The target was an Ecp2 effector protein domain-containing protein from sordariomyceta.

Target sequence: MQFWALLTAVMATVVSAFPLEAAEDTGVTFYEHVNFAGYHYTIPSINRCWPMPQTISQKVSSVRFSRSGVSCAVFRNRSCLPPVLYAGIRETIRDLHLIGIGDEVGSVFCSGINRDDALNEEWLDGWL

Starting minibinder sequence: MLEEKFKKAERLKENFLKNYPKSENRERVKEIFEYIKESLEKGDEKSFEQYFEFLKLLVFPQQ

Every structure and binding outcome below is a prediction drawn from a modelled interface, not a measurement.

## Step 1: Glu24Leu

The binder substitution Glu24Leu was predicted to destabilize binding. Glu24, in a loop, had only grazed the target's Arg48, and with leucine the complex could not be modelled with confidence. Losing a negative charge near arginine may have mattered, but so faint a contact explained little. The starting design remained the template, the best design so far.

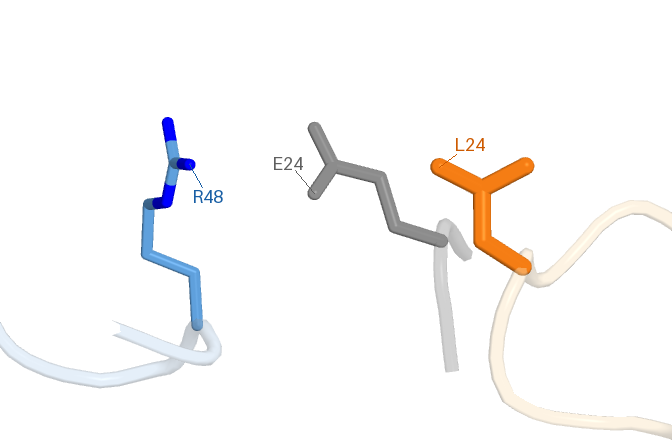
Glu24Leu beside the target's Arg48, with the old side chain in gray, the new one in orange and target residues in blue. Dashes in these pictures mark polar contacts in a single prediction; the text follows the consensus of the predictions, so the two can differ.

## Step 2: Lys56Leu

With Lys56Leu, predicted binding improved greatly. In the binder's third helix, Lys56 had rested against the target's Leu124; leucine met the target's Leu119 instead, and binder Gln50 gained packing against target Ala87. An uncharged, hydrophobic side chain probably suited these leucines better than lysine, whose charge is costly to shield from water. This variant became the template.

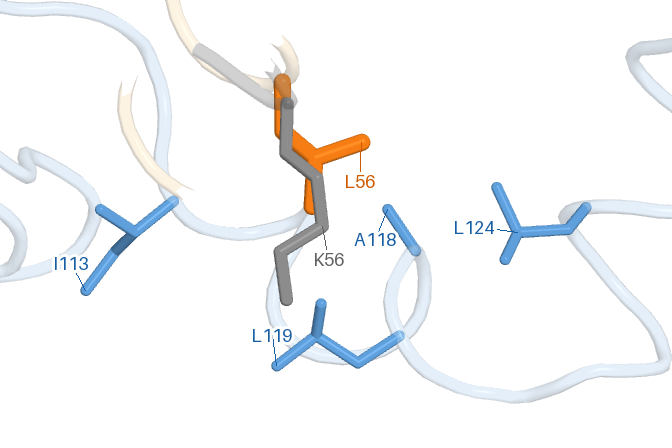
Lys56Leu with the target's Ile113, Ala118, Leu119 and Leu124.

## Step 3: Pro61Ala

The prediction for Pro61Ala was a gain in binding. Near the end of the third helix, proline had touched the target's Asn47, whereas alanine touched both Asn47 and Phe109. Binder Asn15 and Val59 gained contact with target Trp127, although binder Phe60 lost target Gly112. Small and able to donate the backbone hydrogen bond that proline cannot, alanine may have let the helix end settle more closely. It was carried forward alongside Leu56.

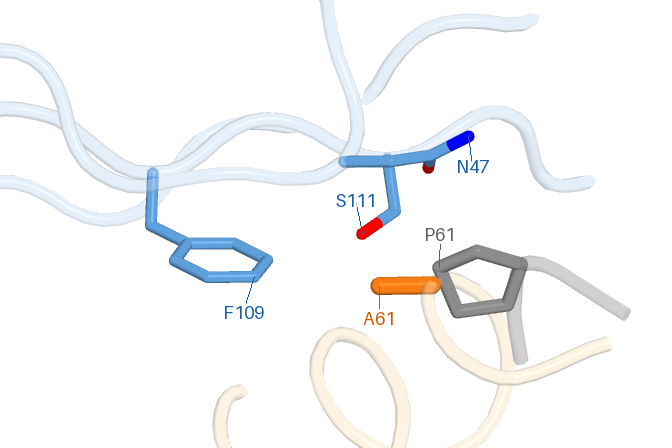
Pro61Ala with the target's Asn47, Phe109 and Ser111.

## Step 4: Ile32Trp

Carrying Ile32Trp, the binder was predicted to bind far worse than the template. Ile32, in the second helix, had packed against the target's Pro82, and the tryptophan variant yielded no reliable arrangement of the complex. The large indole ring was probably too bulky for the space beside that target loop. Isoleucine stayed.

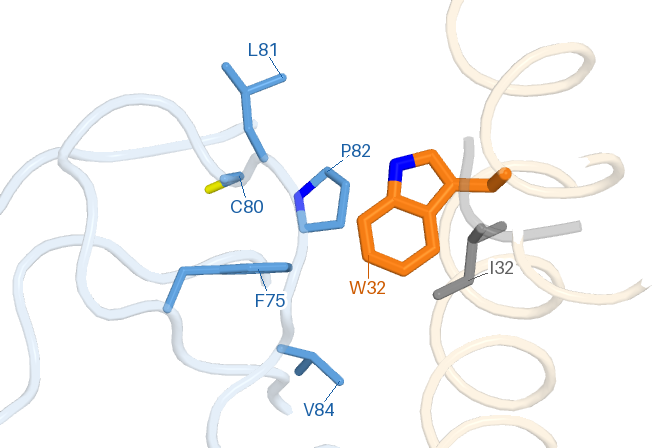
Ile32Trp with the target's Phe75, Cys80, Leu81, Pro82 and Val84.

## Step 5: Phe54Gln

Phe54Gln was computed to be strongly destabilizing for binding. From the third helix, Phe54 had covered a hydrophobic patch formed by the target's Ala73, Phe75, Val84 and Phe109. With glutamine, the binder's placement became uncertain. A polar amide would be a poor match for this surface, offering less nonpolar area and finding few hydrogen-bond partners. The template was unchanged.

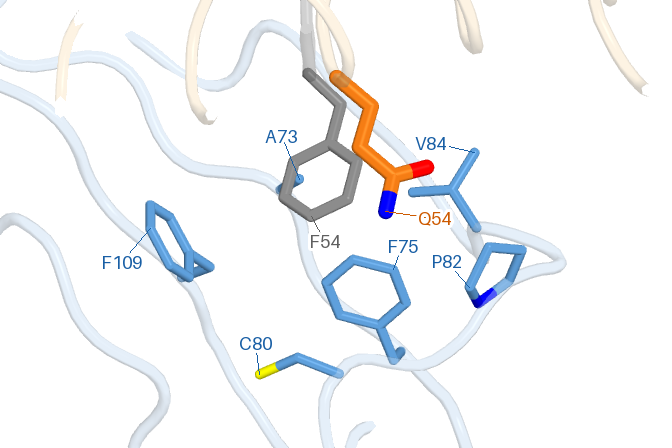
Phe54Gln with the target's Ala73, Phe75, Cys80, Pro82, Val84 and Phe109.

## Step 6: Tyr35Leu

With Tyr35Leu, modelled binding deteriorated sharply. Tyr35, in the second helix, had lain against the target's Pro82 and Pro83, but leucine reached only Pro82. Binder Leu57 gained contact with target Phe109, while binder Asn25 and Arg28 lost their packing on target Phe109 and Cys80, respectively. Aromatic faces stack well on proline rings, and leucine apparently could not supply the same broad surface. Tyrosine was retained.

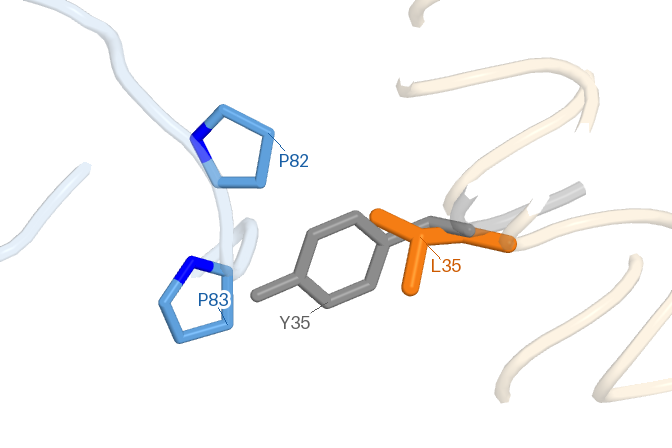
Tyr35Leu with the target's Pro82 and Pro83.

## Step 7: Ile32Phe

The computed result for Ile32Phe was a large loss of binding. Phenylalanine kept isoleucine's contact with the target's Pro82 and also reached Phe75 and Val84. Binder Arg28 gained packing on target Cys49 and Leu81, and binder Lys5 formed a salt bridge with target Glu121.

However, binder Arg28 and Gln50 lost their hydrogen bonds to the target backbone at Cys80 and Ala87, respectively, and binder Asn25 left target Phe109. The ring seemed to win its new contacts by displacing well-fitted ones, consistent with the crowding inferred for tryptophan. The substitution was discarded.

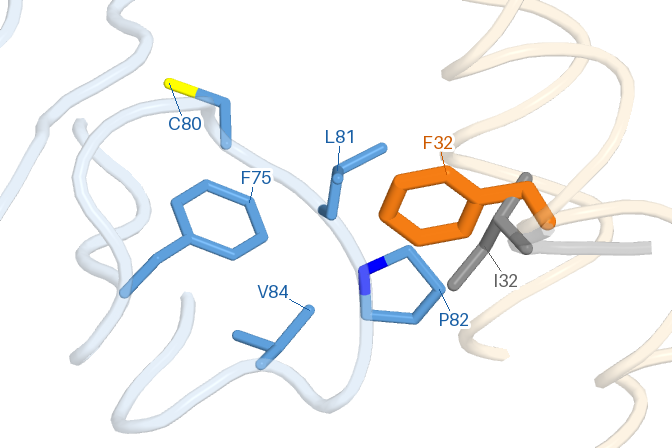
Ile32Phe with the target's Phe75, Cys80, Leu81, Pro82 and Val84.

## Step 8: Glu49Tyr

Carrying Glu49Tyr, the binder was expected to bind much like the template. Although position 49 belonged to the third helix, neither glutamate nor tyrosine made a lasting contact with the target. An aromatic ring presumably had little to offer without a surface to cover, and Glu49 stayed.

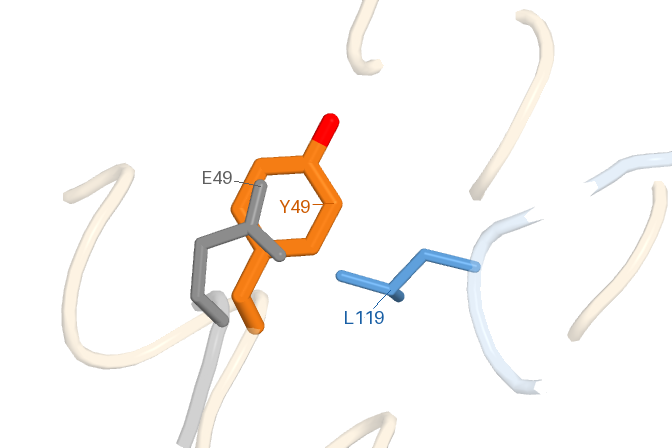
Glu49Tyr with the target's Leu119.

## Step 9: Lys5Phe

Lys5Phe was neutral for predicted binding. Lys5, in the first helix, had no persistent partner on the target. Phenylalanine reached the target's Leu119, and binder Leu56 gained contact with target Ala118. The new packing brought no clear benefit, perhaps because it lay at the rim of the interface, and the template kept lysine.

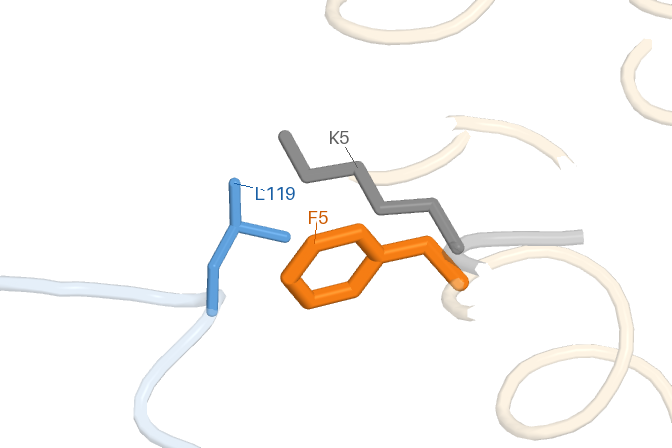
Lys5Phe with the target's Leu119.

## Step 10: Ala61Thr

With Ala61Thr, predicted binding fell steeply. Threonine touched the same target residues as alanine, Asn47 and Phe109, so the contacts alone did not explain the result. Its branched side chain is larger and less favorable in a helix. Since alanine had also outperformed proline, the position appeared to prefer a small helix former, and Ala61 remained.

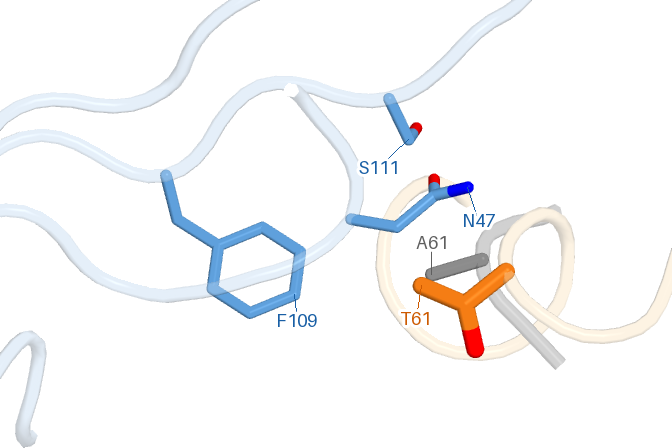
Ala61Thr with the target's Asn47, Phe109 and Ser111.

## Step 11: Gln62Glu

For Gln62Glu, the model indicated a gain in binding. Gln62, at the end of the third helix, had hydrogen-bonded to the target's Asn47 in the starting design but had no stable target contact in the template. Glutamate had none either. A longer-range effect of the negative charge was possible, though no contact accounted for the gain. Glu62 joined Leu56 and Ala61 in the template.

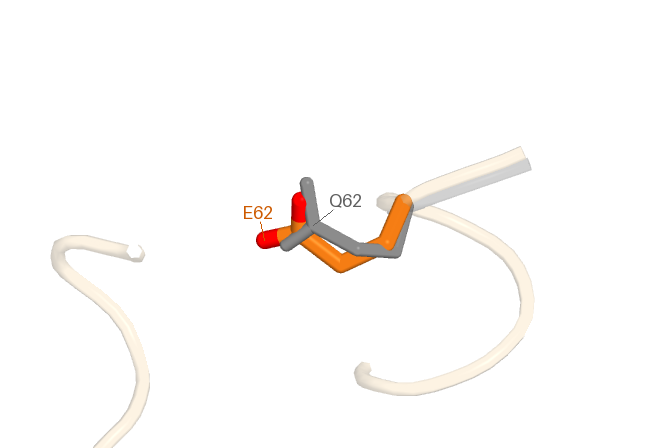
Gln62Glu, with no target residue near enough to be drawn.

## Step 12: Phe54Trp

Carrying Phe54Trp, the binder was modelled as binding far more weakly than the template. Tryptophan preserved phenylalanine's contacts with the target's Ala73, Phe75 and Phe109 but gave up Pro82 and Val84. Binder Tyr51 gained a hydrogen bond to the backbone of target Val84. Meanwhile, binder Asn25 and Ile32 lost their packing on target Phe109 and Pro82, respectively, and binder Glu53 lost its hydrogen bond to target Ser71.

Together with the glutamine result, this suggested that the patch required both nonpolar character and a ring of the appropriate size. Phe54 was kept.

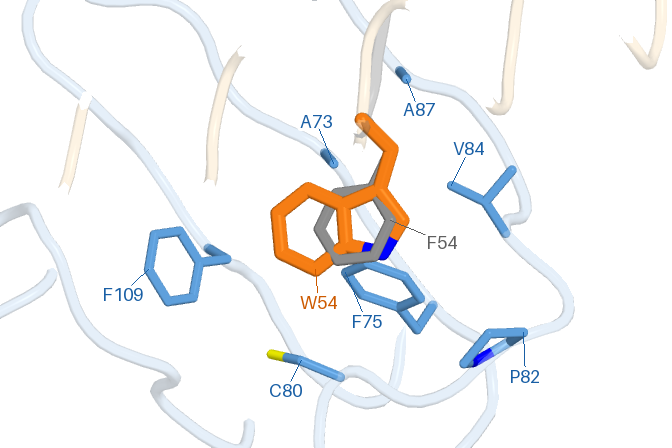
Phe54Trp with the target's Ala73, Phe75, Cys80, Pro82, Val84, Ala87 and Phe109.

## Step 13: Met1Ser

Met1Ser was computed to be neutral for binding. Neither residue engaged the target steadily from the binder's amino terminus. Binder Phe54 lost its contact with target Pro82, evidently at little cost, and the template kept methionine.

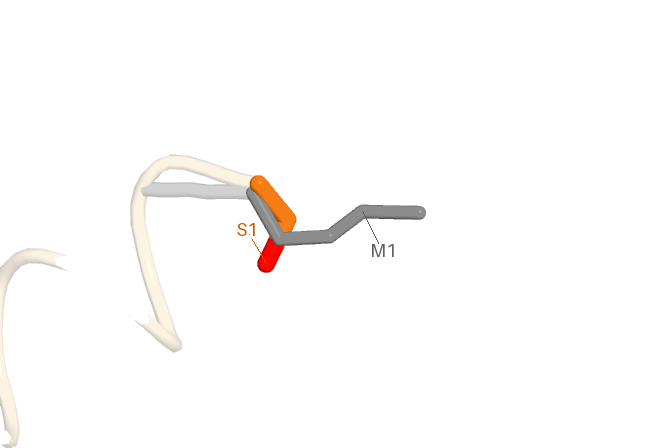
Met1Ser, with no target residue close enough to be shown.

## Step 14: Leu57Ser

With Leu57Ser, expected binding deteriorated greatly. Leu57, in the third helix, had packed against the target's Ser71, Cys72, Ala73 and Ser111, with a backbone hydrogen bond to Ser111. Serine still hydrogen-bonded to that residue but lost the packing, and binder Asn25 lost target Phe109. A polar link apparently could not replace a hydrophobic side chain filling the space over these small strand residues. Leucine stayed.

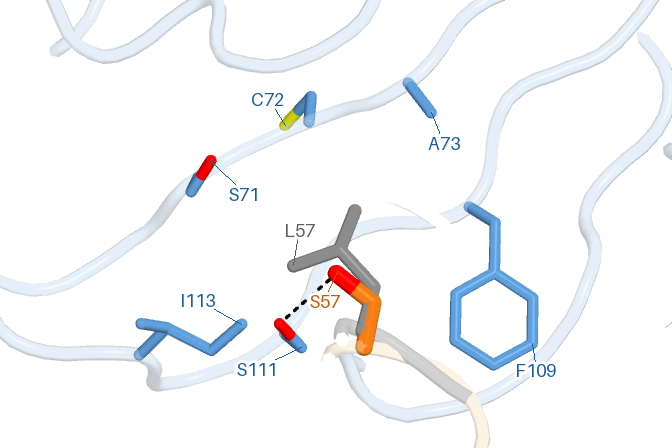
Leu57Ser with the target's Ser71, Cys72, Ala73, Phe109, Ser111 and Ile113.

## Step 15: Asn15Ile

The prediction for Asn15Ile was essentially no change in binding. Asn15, in the first helix, had leaned on the target's Trp127, and isoleucine touched both Trp127 and Leu128. As at position 5, extra hydrophobic contact from this helix brought no evident reward, and the substitution was not adopted.

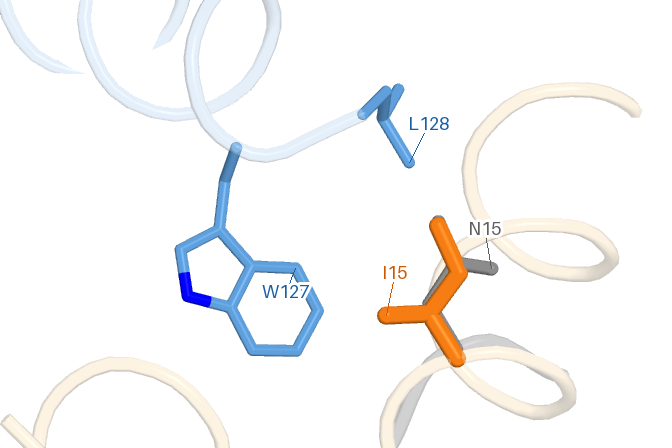
Asn15Ile with the target's Trp127 and Leu128.

## Step 16: Tyr35Phe

Carrying Tyr35Phe, the binder was predicted to bind about as well as the template. Phenylalanine maintained both of tyrosine's contacts, with the target's Pro82 and Pro83, although binder Phe54 lost Pro82. Set beside the leucine result, this implied that the aromatic ring mattered and the hydroxyl was dispensable. The template retained tyrosine.

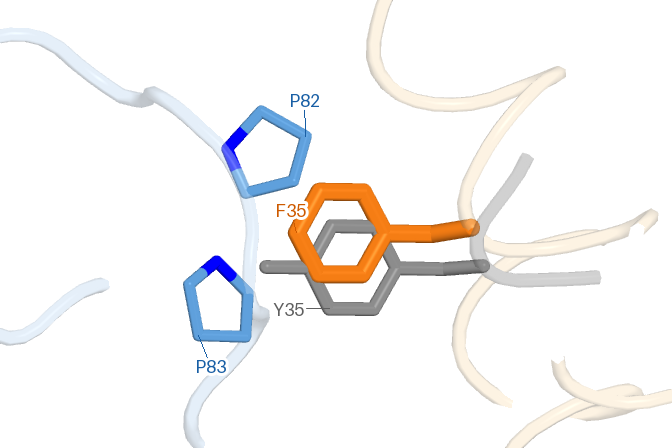
Tyr35Phe with the target's Pro82 and Pro83.

## Step 17: Ile32Leu

Ile32Leu was neutral for modelled binding. Leucine packed against the target's Pro82 as isoleucine had, while binder Phe54 lost its contact there. Tolerance of an isomer, but of neither aromatic replacement, suggested that volume mattered more than the exact branching. Isoleucine remained.

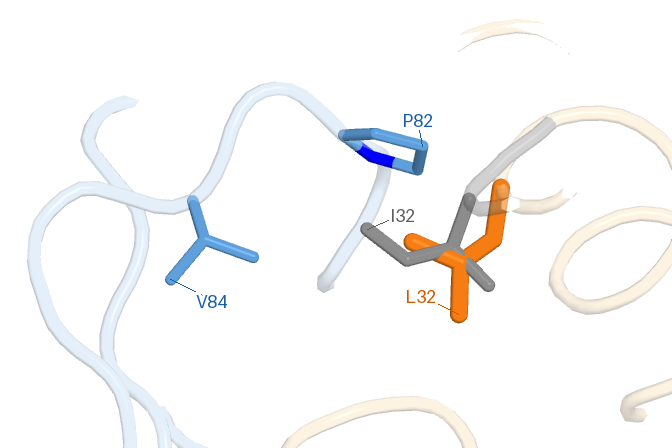
Ile32Leu with the target's Pro82 and Val84.

## What the predictions favored

The best design was the template from step 11, Lys56Leu+Pro61Ala+Gln62Glu. Its interface was modelled with confidence, and it was predicted to bind far better than the starting design.

Final sequence: MLEEKFKKAERLKENFLKNYPKSENRERVKEIFEYIKESLEKGDEKSFEQYFEFLLLLVFAEQ

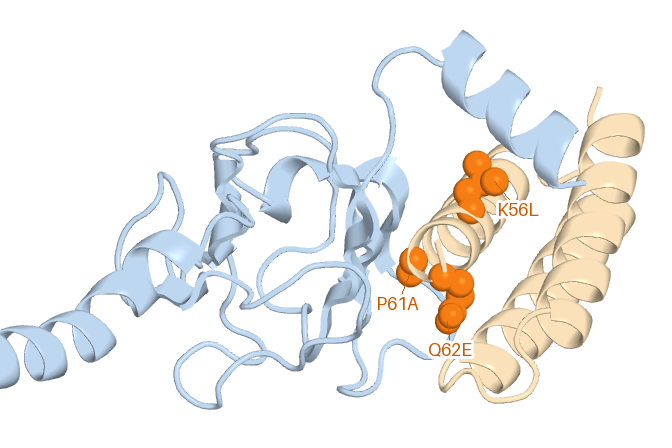
The whole final complex, with the target in pale blue, the binder in pale orange and side chains that differ from the start as orange spheres.

The predictions favored a closely fitted hydrophobic face on the binder's third helix: phenylalanine at 54 over the target's Ala73, Phe75, Val84 and Phe109, and leucine at 57 over target residues 71–73 and Ser111. They also preferred leucine at 56, which met target Leu124 in the final model, alanine at 61 beside target Asn47 and Phe109, and, for unclear reasons, glutamate at 62.

Against the target's Pro82–Pro83 loop, they favored a medium aliphatic side chain at binder position 32 and an aromatic ring at 35. Binder Arg28, Gln50 and Glu53 supplied surrounding hydrogen bonds, with Glu53 also forming a salt bridge to target Arg90, though none was substituted to test its contribution.

Added hydrophobic bulk at binder positions 5, 15 and 49 earned no predicted benefit. The changes to avoid, by these predictions, were polar residues at 54 or 57, oversized rings at 32 or 54, loss of the ring at 35, proline or threonine at 61, and leucine at 24.